Replacements in an antibody Fv against a DUF4258 domain-containing protein

The target was a DUF4258 domain-containing protein from Bacteria candidate phyla: MELKFNYGKRELYLSHHAADRMFQRAGCRDIKEVSEKTAEIINNGFAAKIKLSRGTETVIAYKDFCIHIRENTITTVKYNNAYFCAA

The starting Fv, with heavy (HC) and light (LC) chains each numbered sequentially: VH: EVQLVESGGGLVQPGRSLRLSCTTSGFTRDFRNMSWFRQAPGKGLEWVGFIRDKSNGGTAEYAAFVKGRFTISRDDSRSIAYLQMTSLKPEDTAVYYCSRGIRIDKGKYYWGQGTLVTVSS VL: DILMTQTPLSLSVTPGQPASISCKSSQSLDDEYELASLYWYLQKPGQSPQLLIYEIDDLASGVPERFSGSGSGTDFTLKIRRVEAEDVGVYYCMQRNPFGMTFGQGTKVEIK

Computed backbone of the complex, before any changes:
């Protein structure tokens, strides 16, 4: 199953890997919670493009978590180590 | 149709206070942060401050030039945001704009038409 | 504070020709630990500002495809592939982080 999220004009897709990280790191217990948590980060977080060795990614940071987006795919969920809060 | 309308501008003497309002109308309740910008006559845009919605703490941030003279607040039940300006100076003379984005659409935004504040003897 | 410097400050363009505006920040905007983002605004004559581009290269709603943004680090560019009469006005870049915003000086674009 592929979860979809709106972000501006773009439609983002949650990868299986990122969904696994939502279960593992964000404490989500089912697909509904994964969808809700992902939407919470997207809708409330601060977004920026960062330059990594693998290329440019969009990071959306909100409270304890951030998601990484490459092209239109949410590739993973990490703990938020930046000191910036959601805007 | 969503609209933002600034009000409260006018002529005021240096050292005095003025409160600006930003009234939102329309059906969309999905607004997030509210920002105040200003533009002095013939000059460029300048950010004044913003206030976060309550789900993000309801806190405000200000440009350095504000130096505690301005306070941003919001009344979500009335869909109004305020800019309280005190200790006004001639350099505060500008058109003041409010602006809001939509929570779920980062590419969609609304600006008011602006309200003129003139600080002069 | 992050300073944003635009070049040129004024630009006259023949209709149908490309235009390019540069914006330089005083510090990097693509750092993994100090997140910041870059935006482009257009203020048409007698109008309120409007968002053109958010997050370096994403077009805002209703903005024509002839506009594009690019850049990384401290160097950013707004391009108009073919300038039209409705594109006249002052273009601003703006840096944003979670605590504030800073505008460039503006670039006035005119049709010659």
């Amino acid at each position: 199953m592929e979860l979809k999220f709106n972000y501006g004009k773009r439609e983002l897709y949650l990868s299986h890997h990122a969904a696994d990280r939502m279960f593992q790191r964000a404490g989500c217990r089912d697909i509904k919670e994964v969808s809700e948590k992902t939407a919470e980060i997207i809708n409330n977080g601060f977004a920026a493009k960062i330059k990594l060795s693998r290329g440019t990614e969009t990071v959306i940071a909100y409270k304890d978590f951030c998601i990484h987006i490459r092209e239109n795919t949410i590739t993973t969920v990490k703990y938020n180590n930046a000191y910036f809060c959601a805007a | 149709e969503v609209q933002l309308v600034e009000s409260g501008g006018g002529l005021v003497q240096p050292g005095r206070s003025l409160r600006l309002s930003c009234t939102t109308s329309g059906f969309t309740r999905d607004f997030r942060n509210m920002s105040w910008f200003r533009q002095a006559p013939g000059k460029g845009l300048e950010w004044v401050g913003f206030i976060r919605d309550k789900s993000n703490g309801g806190t405000a941030e200000y440009a350095a030039f504000v130096k505690g003279r301005f306070t941003i607040s919001r009344d979500d039940s009335r869909s109004i945001a305020y800019l309280q300006m005190t200790s006004l100076k001639p350099e505060d003379t500008a058109v003041y704009y409010c602006s809001r984005g939509i929570r779920i659409d980062k590419g969609k935004y609304y600006w008011g038409q602006g309200t003129l504040v003139t600080v002069s003897s | 504070d992050i300073l944003m410097t635009q070049t040129p400050l004024s630009l006259s363009v023949t209709p149908g020709q490309p235009a390019s505006i540069s914006c330089k920040s005083s510090q990097s905007l693509d750092d993994e630990y100090e997140l910041a983002s870059l935006y482009w605004y257009l203020q048409k004559p007698g109008q309120s500002p409007q968002l053109l581009i958010y997050e370096i290269d994403d077009l805002a709603s209703g903005v024509p495809e002839r506009f594009s943004g690019s850049g990384s680090g401290t160097d950013f560019t707004l391009k108009i592939r073919r300038v039209e009469a409705e594109d006249v006005g002052v273009y601003y870049c703006m840096q944003r982080n979670p605590f504030g915003m800073t505008f460039g000086q503006g670039t006035k674009v005119e049709i010659k």

All structures and binding effects were computed, not measured, and may be mistaken.

1. The candidate had arginine in place of HC Ser55, methionine in place of LC Leu35 and threonine in place of LC Asp57. The serine had grazed the target, the leucine had rested against target Phe46, Ala48 and Phe84, and the aspartate had salt-bridged target Lys49. It was expected to be a much weaker binder. No reliable pose emerged; losing the charge pair may have contributed.

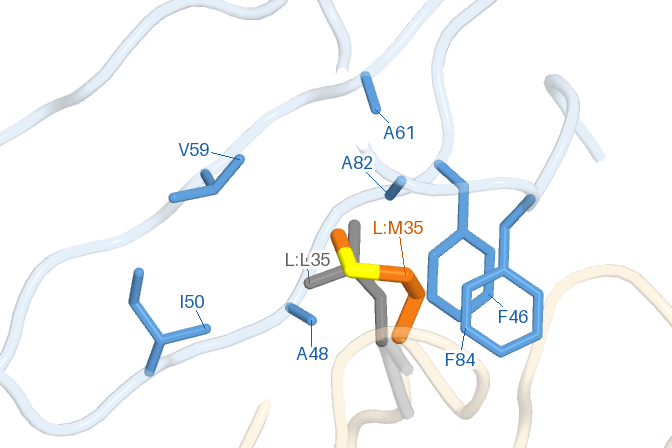
Methionine (orange) in place of LC Leu35 (gray), overlaid on the incumbent's pose with target Phe46, Ala48 and Phe84 (blue). In every panel, a dashed line is a polar contact in that particular model; a bond that most other predictions lack is treated as absent in the text.

2. Asparagine went in place of HC Arg32, phenylalanine in place of LC Arg96 and isoleucine in place of LC Asn97. HC Arg32 had hydrogen-bonded to the target backbone at Asn44 and Ala87; both LC residues had touched target Phe46, Asn97 only faintly. The candidate badly underperformed in silico and could not be placed confidently. Asparagine was perhaps too short for those backbone bonds.

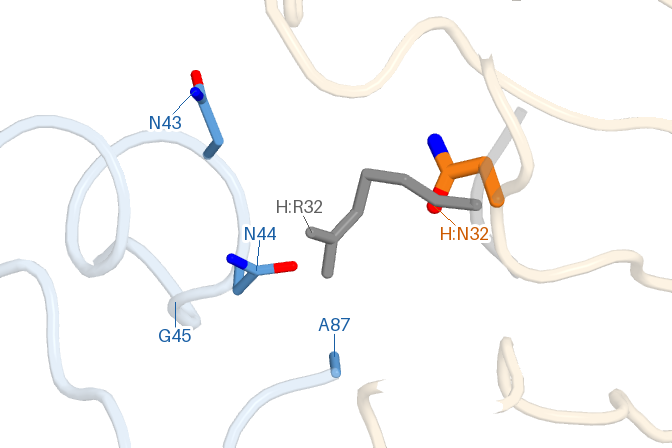
Asparagine in place of HC Arg32, with target Asn44 and Ala87.

3. This candidate carried lysine in place of HC Arg103, phenylalanine in place of LC Leu35 and arginine in place of LC Asp57. The originals had, respectively, hydrogen-bonded to target Asn44, covered target Phe46 and paired with target Lys49. Binding was predicted to weaken sharply. The pose was uncertain, but arginine facing that lysine suggested repulsion.

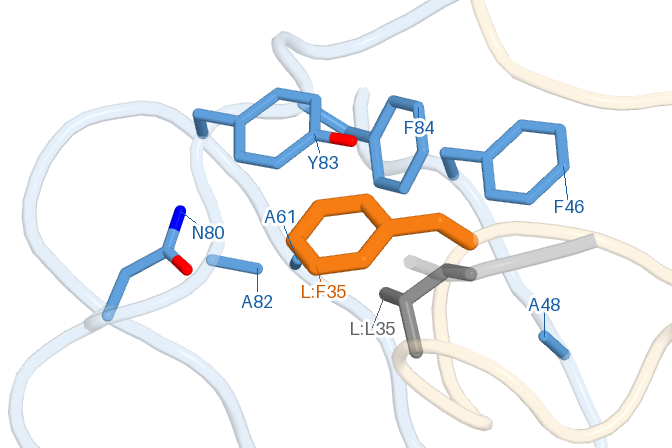
Phenylalanine in place of LC Leu35, with target Phe46, Ala48 and Phe84.

4. The LC received glycine in place of Tyr33, lysine in place of Asp57 and isoleucine in place of Leu59. The aspartate had bridged to target Lys49, while the others had made marginal contacts. The candidate was far inferior by the score and had no dependable pose. Charge reversal was again a plausible cause.

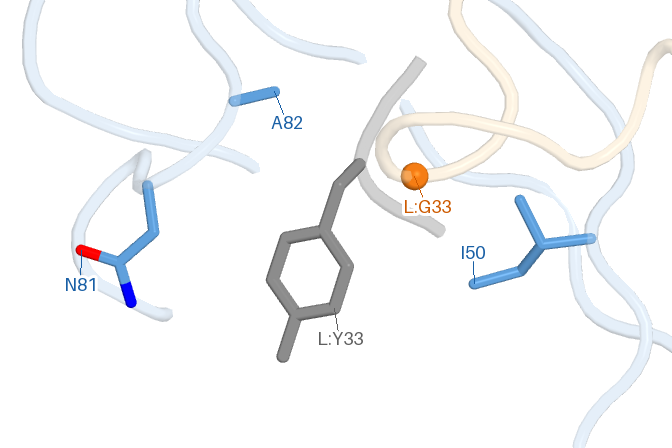
Glycine in place of LC Tyr33, with target Ile50, Asn81 and Ala82.

5. Methionine stood in place of HC Asn56, aspartate in place of LC Glu34 and glycine in place of LC Pro98. The asparagine had skimmed the target, the glutamate had met target Tyr83, and the proline target Phe46 and Cys85. The replacements were predicted to impair binding severely. No clear pose resulted; glycine may have loosened a loop that proline had stiffened.

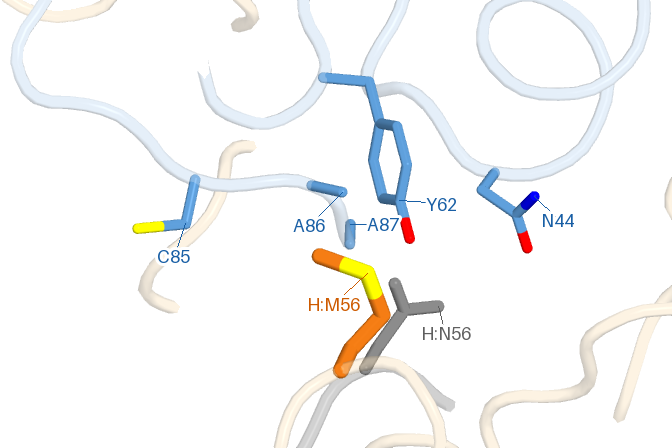
Methionine in place of HC Asn56, with target Asn44, Tyr62 and Ala86.

6. The replacements were tyrosine in place of HC Arg29, arginine in place of HC Ile104 and phenylalanine in place of LC Leu35. HC Arg29 had lacked steady contact, the isoleucine had touched target Asn43, and the leucine target Phe46, Ala48 and Phe84. The candidate outperformed the start in silico and became the incumbent. HC Arg104 lay against target Tyr7 and Ile42 and hydrogen-bonded to the target backbone at Gly8, Ile42 and Gly45. HC Asp105 joined the interface, although HC Arg103 lost its bond to target Asn44. LC Phe35 covered target Phe46, Ala48, Ile50, Val59, Ala61 and Tyr83, while HC Tyr29 found no steady partner. Backbone bonding and broader hydrophobic coverage probably helped, but their shares could not be separated.

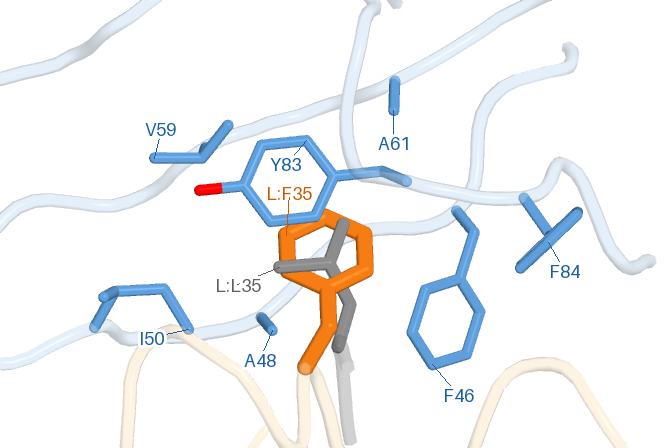
Phenylalanine in place of LC Leu35, with target Phe46, Ala48, Ile50 and Tyr83.

7. Serine went in place of HC Asp30, glutamine in place of LC Ser61 and tyrosine in place of LC Arg96. Only the arginine had made steady contact, with target Phe46. Expected to be a stronger binder, this candidate became the incumbent. LC Tyr96 kept that contact, reached target Ala86 and Ala87, and hydrogen-bonded to the latter's backbone. New bonds also linked HC Arg32 and LC Ser37 to the target backbone at Asn43 and Ala47, respectively. Tyrosine, offering both a ring and a hydroxyl, seemed the likeliest contributor because the other replacements lacked steady contacts, but it was not tested alone.

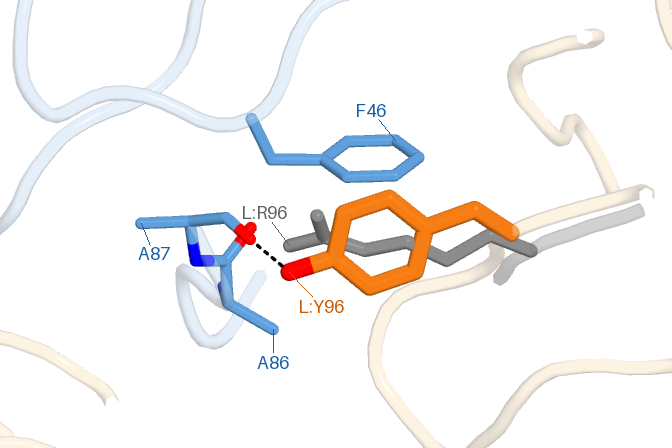
Tyrosine in place of LC Arg96, with target Phe46, Ala86 and Ala87.

8. The candidate had asparagine in place of HC Lys54, proline in place of HC Ile102 and serine in place of LC Asn97. The lysine had lacked a steady partner; the isoleucine had brushed target Asn43, and LC Asn97 target Phe46. Binding was predicted to weaken greatly, and no trustworthy pose was found. Such faint contacts explained little, though proline might have distorted the loop carrying HC Arg104.

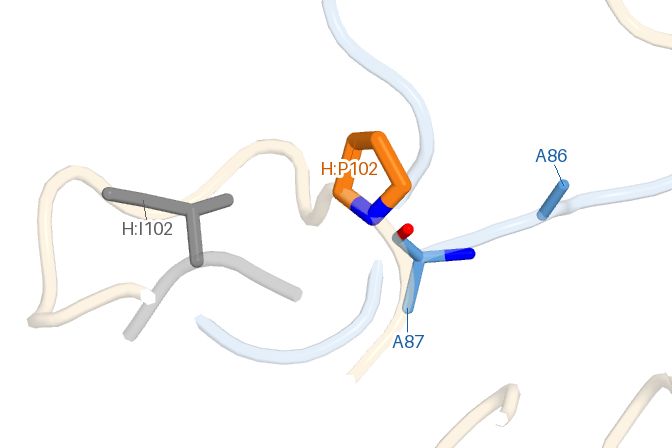
Proline in place of HC Ile102, with target Ala86 and Ala87.

9. Asparagine in place of HC Lys54 and serine in place of LC Asn97 recurred, now with isoleucine in place of LC Pro98, which had leaned on target Phe46. The candidate was inferior to the incumbent by the score. LC Ile98 touched target Phe46 and Phe84, but contacts shifted elsewhere, with LC Phe35 trading target Tyr83 for Val59 and Ala61, and HC Asn33 leaving target Ala87. The milder decline suggested that HC Pro102 had been candidate 8's main liability.

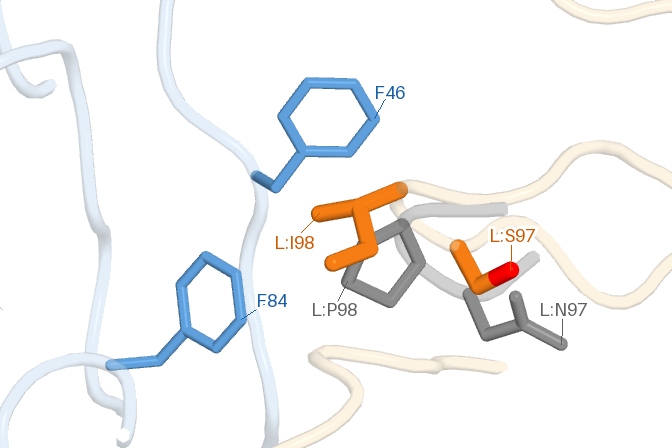
Isoleucine and serine in place of LC Pro98 and Asn97, with target Phe46 and Phe84.

10. Methionine stood in place of HC Arg104, glycine in place of HC Asp105 and glutamate in place of LC Asp30. Both HC residues had hydrogen-bonded to target Gly8 and Asn43, and LC Asp30 to target Lys51. The candidate underperformed heavily in silico, leaving its pose unresolved. Methionine's inability to reproduce arginine's side-chain hydrogen bonds may have mattered.

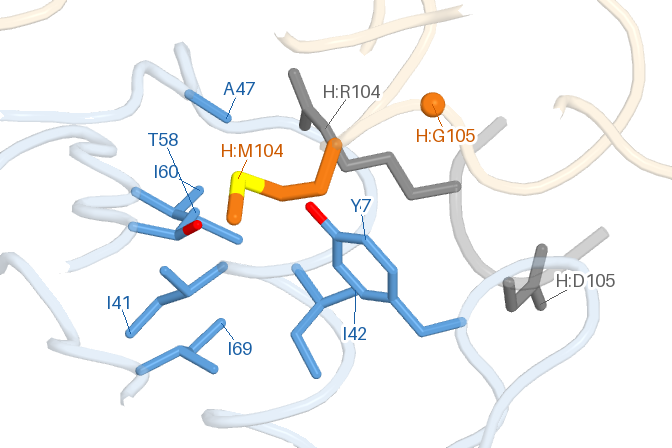
Methionine and glycine in place of HC Arg104 and Asp105, with target Tyr7 and Ile42.

11. The LC took arginine in place of Glu55, tryptophan in place of Ile56 and valine in place of Tyr96. The glutamate had hydrogen-bonded to target Tyr7, the isoleucine had flanked target Lys49, and the tyrosine had spanned target Phe46, Ala86 and Ala87. A far weaker binder was expected. Without a reliable pose, crowding, added positive charge and the missing tyrosine ring all remained possible causes.

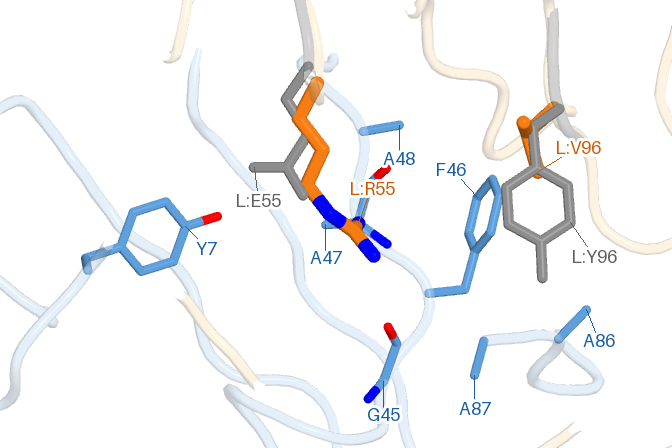
Arginine and valine in place of LC Glu55 and Tyr96, with target Tyr7, Phe46 and Ala87.

12. This candidate carried tyrosine in place of HC Arg104, isoleucine in place of LC Ser37 and aspartate in place of LC Tyr96. All three originals had hydrogen-bonded to the target backbone. The replacements were predicted to impair binding greatly. No convincing pose formed, perhaps because several anchors were disturbed together.

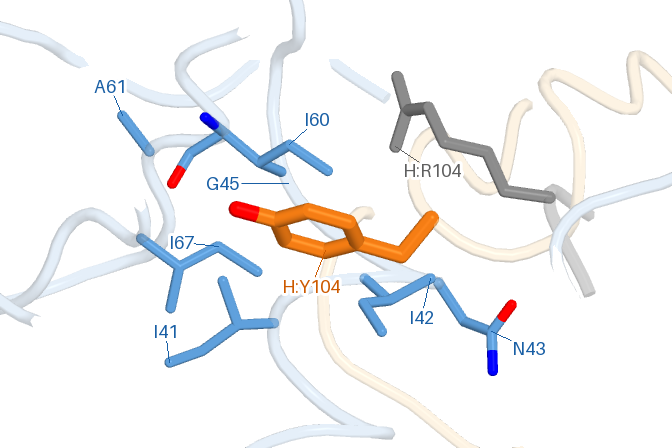
Tyrosine in place of HC Arg104, with target Ile42, Asn43 and Gly45.

13. The LC received aspartate in place of Phe35, serine in place of Asp57 and asparagine in place of Asp58. The ring had covered the target's Phe46 patch, and the acids had paired with target Lys49 and Arg10, respectively. By the score, the candidate was markedly inferior. Its pose was uncertain, but putting charge on a hydrophobic surface while removing two salt bridges was probably costly.

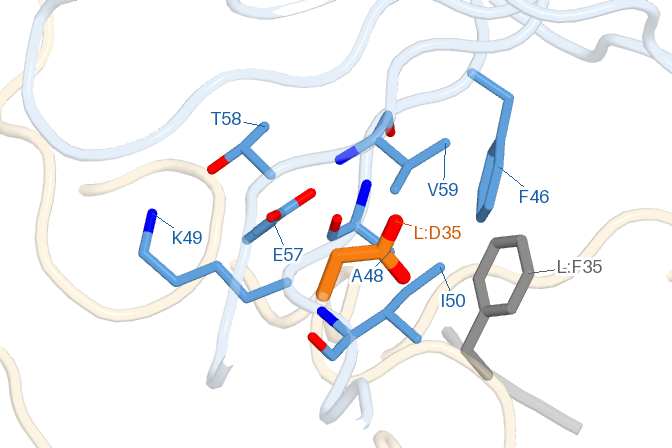
Aspartate in place of LC Phe35, with target Phe46, Ala48 and Ile50.

14. Glutamate went in place of HC Gly107, tyrosine in place of LC Leu29 and threonine in place of LC Phe99. The glycine had grazed target Gly8 and the leucine target Lys49, while the phenylalanine had rested on target Phe84. Binding was predicted to weaken substantially. HC Glu107 met target Gly8, but neither LC replacement held steady contact, and HC Asp105 lost its bond to that glycine. The lost aromatic pairing and a disturbed HC loop were plausible reasons.

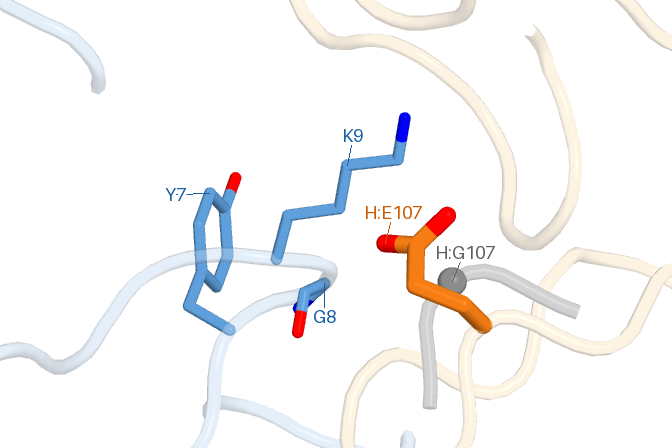
Glutamate in place of HC Gly107, with target Tyr7, Gly8 and Lys9.

15. The replacements were histidine in place of HC Asp105, arginine in place of LC Ser37 and glutamate in place of LC Asp58. The originals had bonded to target Gly8 and Asn43, target Ala47, and target Arg10, respectively. In silico the candidate greatly underperformed the incumbent and could not be positioned reliably. Arginine may have been too bulky for the serine's site, like isoleucine earlier.

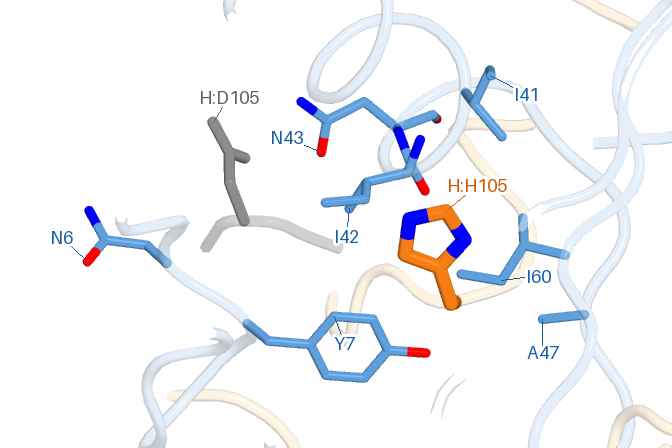
Histidine in place of HC Asp105, with target Asn6, Tyr7 and Asn43.

16. The LC took tyrosine in place of Asp30, lysine in place of Phe35 and methionine in place of Leu59. The aspartate had engaged target Ile50 and Lys51, the phenylalanine the hydrophobic patch, and the leucine target Lys9. The candidate was expected to be a much weaker binder. The pose moved: LC Tyr30 met target Ala48 and Lys49, LC Lys35 touched only target Phe84, and LC Met59 kept faint contact. The patch seemed to suit lysine no better than aspartate.

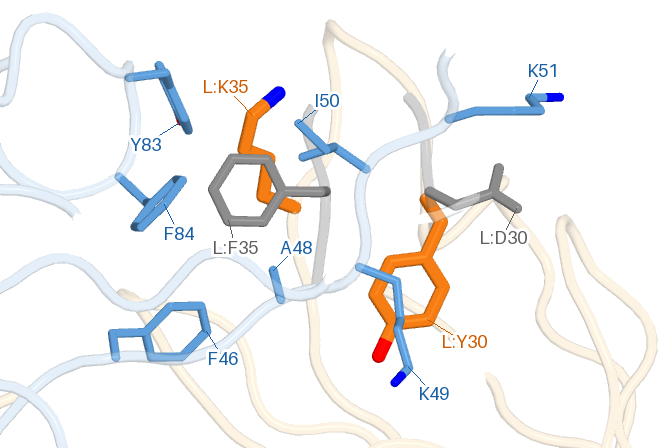
Lysine and tyrosine in place of LC Phe35 and Asp30, with target Ala48, Lys49 and Phe84.

Candidate 7, which included candidate 6's replacements, finished best and was far superior to the start by the score, with a moderately confident predicted interface: VH: EVQLVESGGGLVQPGRSLRLSCTTSGFTYSFRNMSWFRQAPGKGLEWVGFIRDKSNGGTAEYAAFVKGRFTISRDDSRSIAYLQMTSLKPEDTAVYYCSRGIRRDKGKYYWGQGTLVTVSS VL: DILMTQTPLSLSVTPGQPASISCKSSQSLDDEYEFASLYWYLQKPGQSPQLLIYEIDDLAQGVPERFSGSGSGTDFTLKIRRVEAEDVGVYYCMQYNPFGMTFGQGTKVEIK

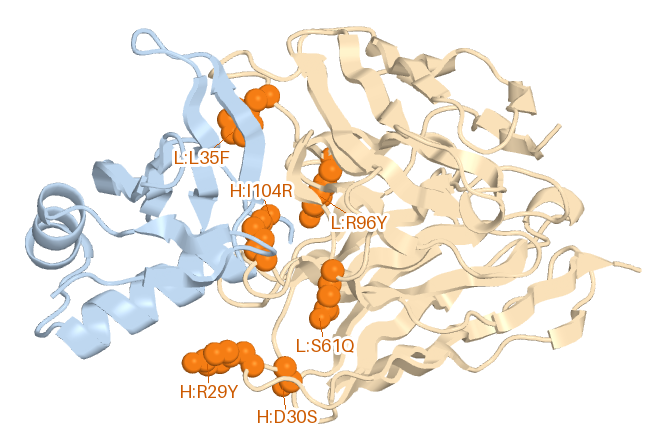
The final complex, with the target pale blue, the binder pale orange and side chains differing from the start as orange spheres.

The predictions favored aromatic side chains, LC Phe35 and Tyr96, on the hydrophobic surface around target Phe46, supported by LC Pro98 and Phe99. They favored hydrogen bonds to exposed target backbone from HC Arg32, Arg104 and Asp105, LC Asp30 and the small LC Ser37. They also favored acids at LC 57 and 58, facing target Lys49 and Arg10. Candidates fared poorly with charge at LC 35, basic residues at LC 55 or 57, bulk at LC 37, proline at HC 102 or loss of LC Pro98. Because replacements always came in threes, each single-position preference remained an inference.